# Antibody mutations at an acidic helical surface of a 2Fe-2S ferredoxin

The target is a 2Fe-2S ferredoxin: MEKPKHHIFVSASFRLTGKQKGFCQGKDAAEIVQMIAEEIDNQGVSDEIMVSTTGCLNLCDQGPIVIVYPENVWYGGVTSEDAEDIVSAVLGGTVVERLVIT

The starting binder is an antibody Fv: VH: EVQLVESGGGLVKPGGSLRLSCAASGFTFSSRRMHWVRQTPEKRLEWVATIIKSGSRTYFPDSVKGRFTISRDNAKNSLYLQMNSLRAEDTAVYYCARDGGSSFGSYRFAMNVWGQGTTVTVSS VL: DIVMTQTPLSLSVTPGQPASISCKSSQRLISVLGNNRLNWYLQKPGQSPQLLIYYASNRFSGVPDRFSGSGSGTDFTLKISRVEAEDVGVYYCMQSVGTSRTFGGGTKVEIK

Computed backbone of the complex, before any changes:
């Protein structure tokens, strides 16, 4: 396996208490991961960008969370509709400003 | 009512330039990838340009790359095609087209709404 | 570039009879999610193209069920089970793999 130039992480978690809160449910994260993976493949950059899931980041109230490394960009309120913009921003060296959280 | 209305077509000499516009209404323009497709006098359909939702990335076939530019103004619900160094073979009806939705399970990568077209004629 | 080859170039059909149109691609059209990136369009006389079929076999909203798409990989077919007068026009397939788009050459359907 070659190390990617960029790694996109998508928050997908099961709460230790057993109660799920909105955007941390695995279904939403799975759809986001699949759409990001499809866009990476569509752009022909699977050797440059990797996408993975994480456990809960204790930020569920800020929506599904997507993080990009090494850029250290954190996005909140992400939906599967944002996949194209996120991948395009990584490739262009920029950010999706409307999604950025502090 | 979803609508796409092209304008800016006309007669131009080889080597000339034209700028086409497409006015969008009835949907959230900023949420959709947009395309330009042309139809030649021989009735062939040729994809000409694509622009993503944000406008930050664009795609072109080799036949127009470097001569054509696609842009969008999401605040004005408008799509543009700047055509430079026009050739006789660029003569066509130019359509703007909306991509399907971006959501999981939608009909992405299909052109589900087309305008009525604007005619560009390149002749000496 | 992915080349799209449509056959036949034209088709004369008695009303109420079936019609079948072939589209072949020079490369596989399947995405990483398993969807065939093949669409069918109809351009009726004097009109703009309209979407009929997406992902090779899914009918777009409002398309009658006499239209069906099938196939996978490189070989695709559009069938009209009973051709009606309103089905007259030119049918195009289009591939949407990656960032490019390529149309087939078109198949003209007429009523005889």
């Amino acid at each position: 396996m070659e190390k990617p130039k960029h790694h996109i992480f998508v928050s997908a978690s099961f709460r230790l208490t057993g109660k799920q809160k909105g955007f941390c449910q695995g279904k939403d994260a799975a759809e986001i991961v699949q759409m990001i993976a499809e866009e990476i493949d569509n752009q022909g950059v699977s050797d440059e960008i990797m996408v993975s899931t994480t456990g809960c980041l204790n930020l569920c109230d800020q929506g599904p969370i997507v993080i990009v490394y090494p850029e250290n960009v954190w996005y909140g309120g992400v939906t599967s509709e944002d996949a194209e913009d996120i991948v395009s921003a990584v490739l262009g060296g920029t950010v999706v400003e409307r999604l950025v959280i502090t | 009512e979803v609508q796409l209305v092209e304008s800016g077509g006309g007669l131009v000499k080889p080597g000339g330039s034209l700028r086409l516009s497409c006015a969008a209404s009835g949907f959230t323009f900023s949420s959709r990838r947009m395309h330009w497709v042309r139809q030649t006098p021989e009735k062939r359909l040729e994809w000409v340009a694509t622009i993503i939702k944000s406008g930050s990335r664009t795609y072109f076939p080799d036949s127009v790359k470097g001569r054509f530019t696609i842009s969008r103004d999401n605040a004005k619900n408008s799509l543009y095609l700047q055509m430079n160094s026009l050739r006789a073979e660029d003569t066509a009806v130019y359509y703007c087209a909306r991509d399907g939705g971006s959501s999981f399970g939608s009909y992405r990568f299909a052109m589900n709404v087309w305008g009525q077209g604007t005619t560009v004629t390149v002749s000496s | 570039d992915i080349v799209m080859t449509q056959t036949p170039l034209s088709l004369s059909v008695t009303p109420g009879q079936p019609a079948s149109i072939s589209c072949k691609s020079s490369q596989r059209l399947i995405s990483v999610l398993g969807n065939n990136r093949l669409n069918w369009y109809l351009q009726k006389p004097g009109q703009s193209p309209q979407l009929l079929i997406y992902y090779a076999s899914n009918r777009f909203s409002g398309v009658p069920d006499r239209f069906s798409g099938s196939g996978s990989g490189t070989d695709f077919t559009l069938k009209i089970s009973r051709v009606e007068a309103e089905d007259v026009g030119v049918y195009y397939c289009m591939q949407s793999v990656g960032t490019s788009r390529t149309f087939g050459g078109g198949t003209k359907v007429e009523i005889k």

The site is largely helical and rich in carboxylates. One stretch of the target runs from Glu31 to Gln43 and meets heavy-chain CDR-H3 and the light-chain loops. Another, from Ser80 to Leu91, faces the heavy-chain loops. Numbering is sequential along each chain.

Every structure and every verdict on binding here is computed, not measured. Each round mutates the incumbent, the best design so far.

## Heavy-chain CDR-H3 and CDR-H2

In round 1, heavy-chain Phe109Tyr leaves the predicted likelihood of binding about the same. Phe109 only grazes target Glu38 and Asn42, whereas the tyrosine hydrogen-bonds to target Glu84. Heavy-chain Ser103 meanwhile loses its hydrogen bond to target Glu81, which may cancel the gain. The starting design remains the incumbent.

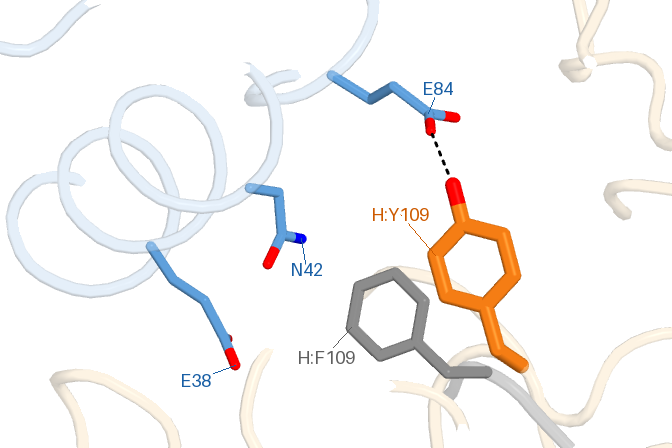
Heavy-chain Phe109Tyr, with the old side chain in gray, the new one in orange, and target Glu38, Asn42 and Glu84 in blue. The close-ups each come from a single predicted structure, whose polar contacts are dashed; some don't hold up in repeat predictions, and the text doesn't count them.

Round 2 combines heavy-chain Arg57Tyr and Arg108Phe, and the model finds binding far less likely. In the incumbent, Arg57 rests against target Ser88 and Leu91, while Arg108 lies on target Met35 and forms a salt bridge with Glu38. The mutant cannot be placed reliably and is dropped. Removing positive charge from a binder of an acidic surface is a plausible cause, but neither mutation is tested alone.

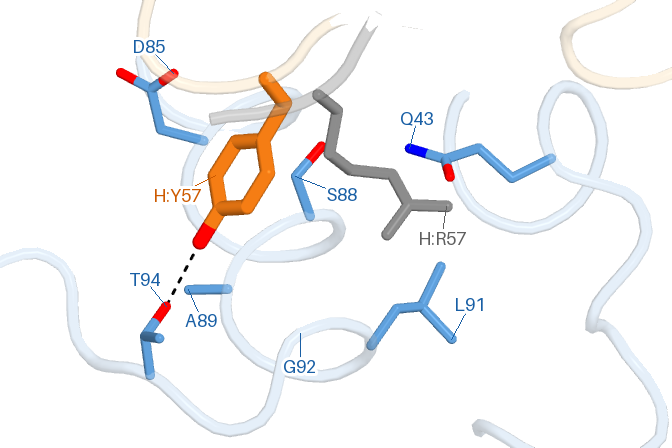
Heavy-chain Arg57Tyr among target residues including Gln43, Ser88 and Leu91.

Heavy-chain Asp99Gln, in round 3, makes the design less likely to bind, by the model, and is discarded. Neither side chain holds a steady contact with the target, so the effect is probably indirect, perhaps through the shape of CDR-H3. Heavy-chain Ser103 loses its packing against target Glu81, heavy-chain Phe104 its backbone hydrogen bond to Ser80, and light-chain Val32 its contact with Glu38, although heavy-chain Lys53 gains contact with Glu84.

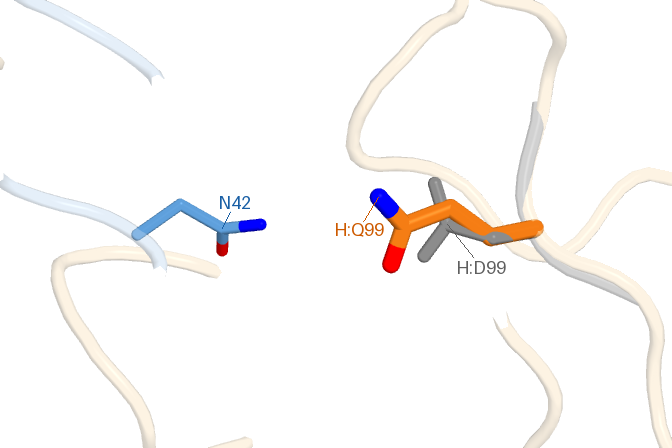
Heavy-chain Asp99Gln and target Asn42, with the old binder superimposed on the new pose.

With heavy-chain Ile52Leu and Phe109Trp in round 4, predicted binding becomes more likely, and both mutations enter the incumbent. Leu52 lies against target Glu84 as isoleucine does, and the larger Trp109 ring brushes target Glu39 as well as Glu38 and Asn42. Heavy-chain Lys53 gains packing against Glu84, while heavy-chain Ser103 loses its hydrogen bond to Glu81. These small shifts do not clearly explain the gain or assign it to either mutation.

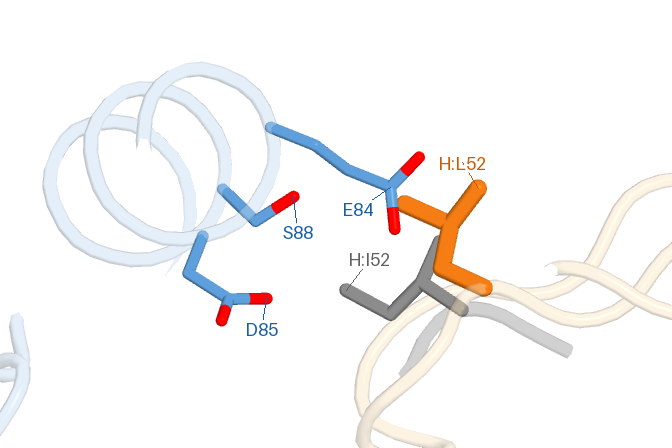
Heavy-chain Ile52Leu beside target Glu84, Asp85 and Ser88.

## Light-chain CDR-L3

Round 5 tests light-chain Val97Lys, which the model rates about as likely to bind as the incumbent. Neither residue makes steady contact, suggesting that a positive charge adds little when it does not engage the target's carboxylates. Valine stays.

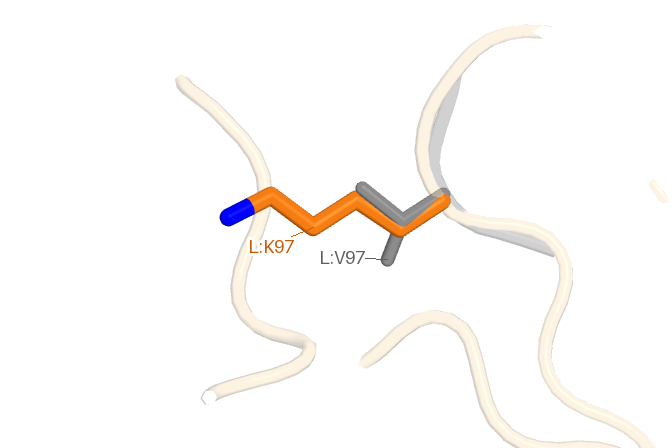
Light-chain Val97Lys, with no target residue near enough to draw.

## The CDR-H3 tip and surrounding loops

Binding is predicted to be less likely with heavy-chain Ser102Tyr, the mutation of round 6. The serine only skims target Met35, Ser80 and Glu81, whereas tyrosine presses against Glu81 and Glu84 and hydrogen-bonds to the latter. Heavy-chain Lys53 and Ser103 trade packing for polar contacts, and heavy-chain Phe104 loses its backbone hydrogen bond to target Ser80. The bulky ring may gain its contacts by unseating the loop tip, and it is not kept.

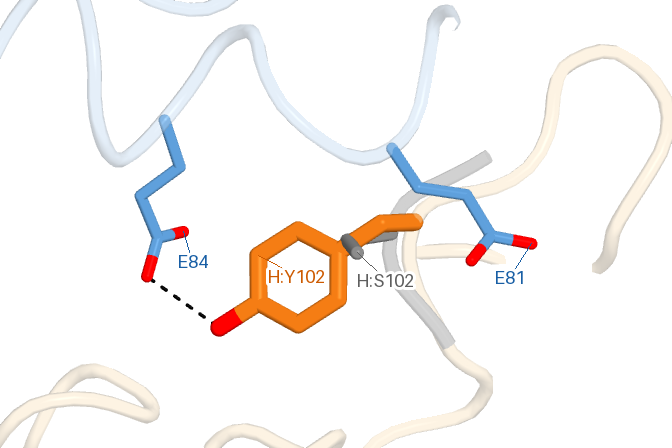
Heavy-chain Ser102Tyr with target Glu81 and Glu84.

Round 7 pairs heavy-chain Tyr59Asn with Ser103Ile, giving a design that is far less likely to bind, by the model. In the incumbent, which stands, Tyr59 hydrogen-bonds to target Gln43 and Ser103 sits against target Glu81. A branched, nonpolar isoleucine may fit poorly beside that carboxylate, but the mutant has no dependable structure to confirm this.

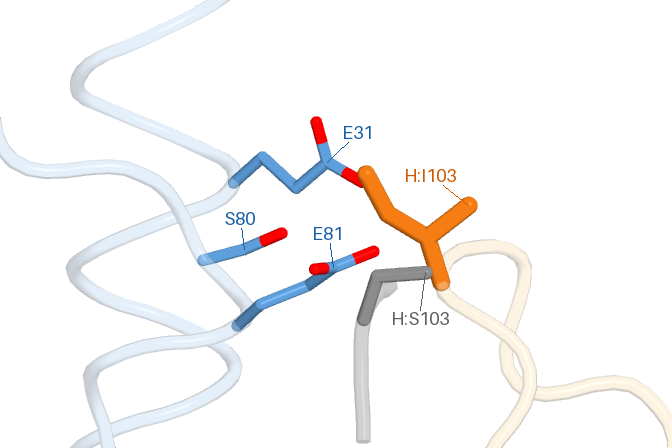
Heavy-chain Ser103Ile near target Glu31, Ser80 and Glu81.

In round 8, heavy-chain Phe104Met and light-chain Leu33Phe sharply reduce the modelled likelihood of binding, and both are dropped. Phe104 covers target Glu31, Gln34 and Met35, while Leu33 lies against target Gln34 and Glu38. Removing one ring and adding another may spoil the fit around Gln34, although the predicted complex is too uncertain to show how.

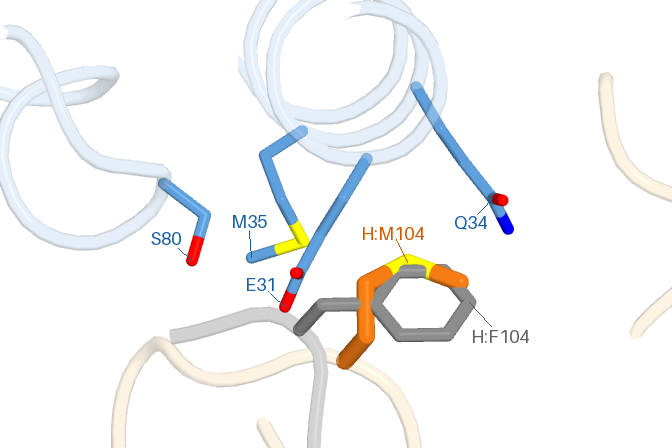
Heavy-chain Phe104Met with target Glu31, Gln34, Met35 and Ser80.

Heavy-chain Tyr59Thr and Phe104Tyr, in round 9, make no clear difference to predicted binding. Tyr104 preserves the ring's packing and the backbone hydrogen bond to target Ser80, and adds a hydrogen bond to Gln34. The short Thr59 gives up the bond to target Gln43. The effects may offset each other or may both be small, and the incumbent is unchanged.

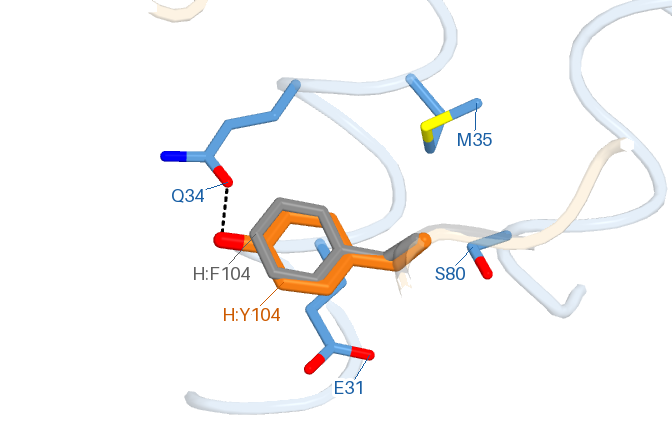
Heavy-chain Phe104Tyr with target Glu31, Gln34, Met35 and Ser80.

## Around target Ser88 and Asp41 to Gln43

Round 10 introduces heavy-chain Ser56Leu and Trp109Tyr, and the model judges the result more likely to bind, making it the incumbent. Leu56 packs against target Ser88, which serine hardly reaches. Tyr109 replaces the loose contacts of tryptophan with a hydrogen bond to target Glu39 and packing against Asn42, and heavy-chain Tyr59 gains a bond to the Gln43 backbone. Either mutation could be responsible. Tyr109 has a different partner and brings no benefit in round 1, so its value may depend on its surroundings.

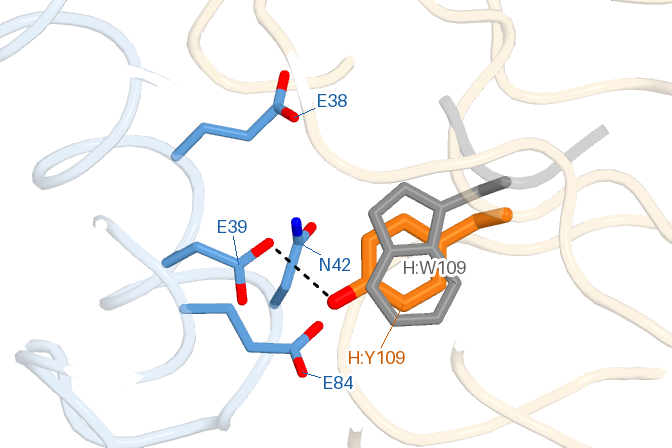
Heavy-chain Trp109Tyr among target Glu38, Glu39, Asn42 and Glu84.

Heavy-chain Ser54Asn and light-chain Val32Arg follow in round 11 and make binding far less likely in the prediction. Asn54 turns a glancing contact with target Ser88 into a hydrogen bond. Val32 rests on target Ala37, Glu38 and Asp41, whereas Arg32 packs against Ala37, bonds to its backbone and forms a salt bridge with Asp41. These apparently favorable contacts do not explain the result, though stripping water from polar groups may cost more than the new bonds return. Neither mutation is kept.

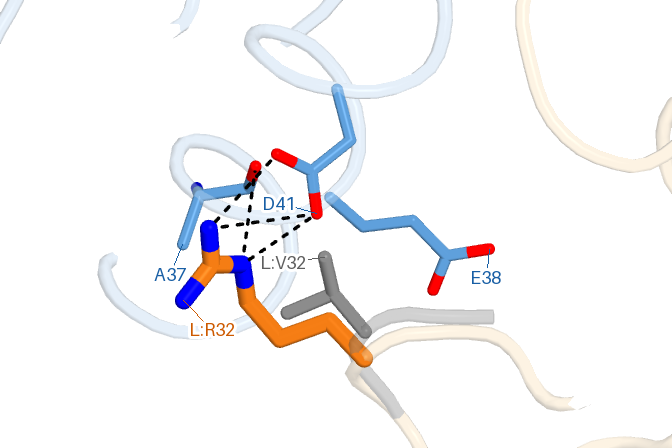
Light-chain Val32Arg beside target Ala37, Glu38 and Asp41.

Round 12 tests heavy-chain Tyr59Asn alone, and the design is more likely to bind, by the model. Tyrosine packs against target Gln43 and bonds to its backbone, while the smaller asparagine bonds to its side chain. Heavy-chain Arg57 and Tyr109 now also hydrogen-bond to Gln43, and light-chain Thr99 bonds backbone to backbone with target Asn42. This network appears to outweigh the loss of a salt bridge from heavy-chain Arg33 to target Glu39 and of Arg57 packing against Ser88. Asn59 joins the incumbent. The result points to Ser103Ile as the liability in round 7, although the backgrounds differ.

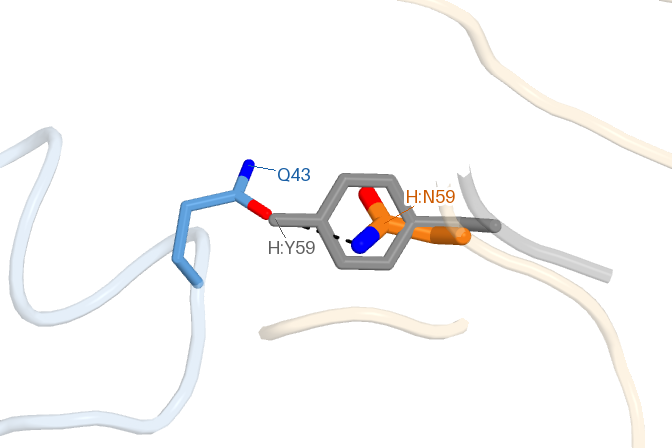
Heavy-chain Tyr59Asn and target Gln43.

## CDR-L3 and the heavy-chain contacts on both helices

In round 13, light-chain Gly98Met and Arg101Leu cause a large fall in the predicted likelihood of binding and are rejected. Met98, like glycine, only brushes the target near Asp41 and Asn42, and position 101 has no steady contact in either form. Elsewhere, heavy-chain Arg108 moves its salt bridge from target Glu38 to Glu39, light-chain Arg37 loses its bond to Asn42, and heavy-chain Leu56 loses its packing against Ser88. The original residues may therefore help position the surrounding loops.

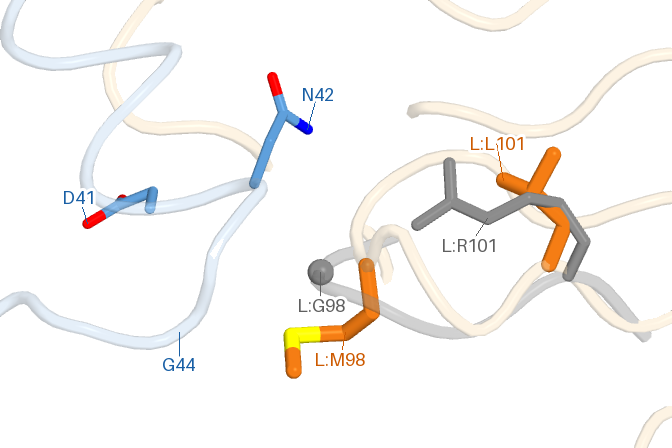
Light-chain Gly98Met and Arg101Leu with target Asp41, Asn42 and Gly44.

The model rates binding less likely after heavy-chain Phe104Lys in round 14. Lysine still lies along target Glu31 and Met35, but the packing against Gln34 and the backbone hydrogen bond to Ser80 disappear. Even beside a glutamate, a flexible cation seems a poor substitute for a flat ring, and Phe104 stays.

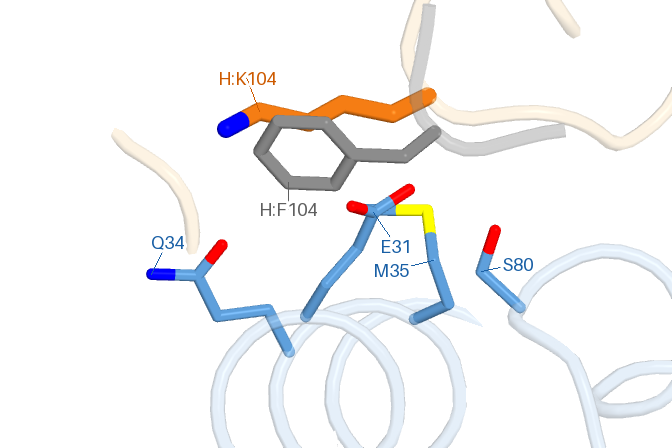
Heavy-chain Phe104Lys with target Glu31, Gln34, Met35 and Ser80.

Round 15 combines heavy-chain Arg33Lys with light-chain Thr99Glu, and binding is computed to be far less likely. Lys33 retains the packing and salt bridge with target Glu84. Glu99 still touches target Gln43 but loses the backbone bond to Asn42, and it brings negative charge toward an acidic surface. CDR-H2 also shifts, gaining polar contacts with target Asp82 and Asp85 while losing contacts with Glu84 and Ser88. The two mutations cannot be judged separately, and neither is carried forward.

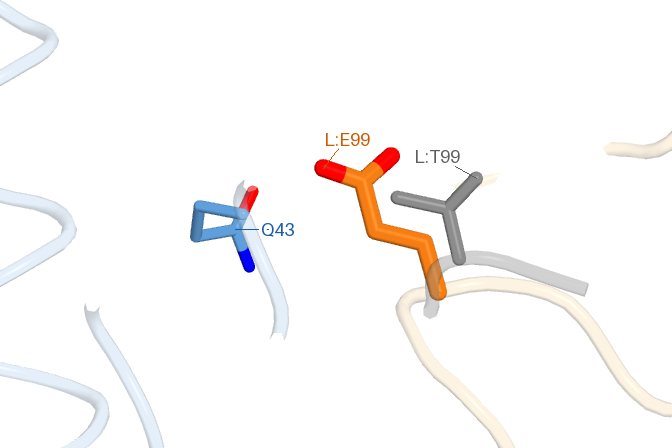
Light-chain Thr99Glu and target Gln43, with the old binder superimposed on the new pose.

## The whole interface

The best design overall is the incumbent from round 12: VH: EVQLVESGGGLVKPGGSLRLSCAASGFTFSSRRMHWVRQTPEKRLEWVATILKSGLRTNFPDSVKGRFTISRDNAKNSLYLQMNSLRAEDTAVYYCARDGGSSFGSYRYAMNVWGQGTTVTVSS VL: DIVMTQTPLSLSVTPGQPASISCKSSQRLISVLGNNRLNWYLQKPGQSPQLLIYYASNRFSGVPDRFSGSGSGTDFTLKISRVEAEDVGVYYCMQSVGTSRTFGGGTKVEIK

It differs from the start by heavy-chain Ile52Leu, Ser56Leu, Tyr59Asn and Phe109Tyr. The model places it confidently on the target and finds it far more likely to bind than the starting Fv.

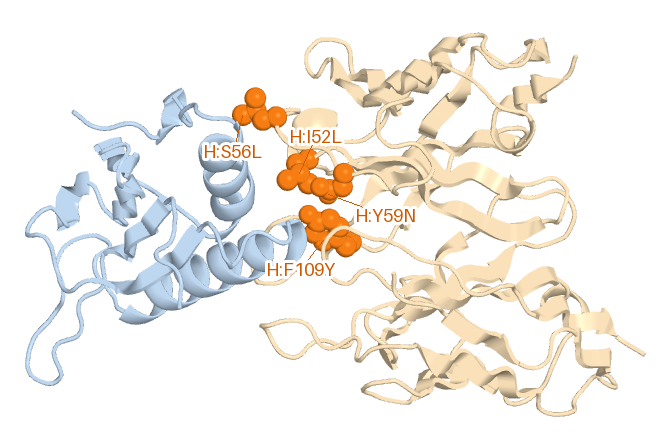
The final complex, with the target in pale blue, the binder in pale orange, and side chains that differ from the start as orange spheres.

The predictions favor an aromatic ring at heavy-chain 104, covering target Glu31, Gln34 and Met35, with its backbone bonded to Ser80 and small serines beside it at 102 and 103. Around target Glu39, Asn42 and Gln43, they favor a hydrogen-bond network from heavy-chain Arg57, Asn59 and Tyr109 and the backbone of light-chain Thr99. The best design also uses aliphatic packing from heavy-chain Leu52 and Leu56, each gained as part of a pair, and from light-chain Val32 and Leu33. It keeps the arginine salt bridges from heavy-chain 33 to target Glu84, and from heavy-chain 108 and light-chain 37 to target Glu38.

The predictions argue against bulk at heavy-chain 102 and loss of the ring at 104. They also caution against replacing residues that scarcely meet the target, such as heavy-chain Asp99 or the light-chain Gly98 and Arg101 pair. Although the site is acidic, no design that adds a lysine or arginine improves predicted binding, and a new hydrogen bond or salt bridge is best judged by what happens to the rest of the interface.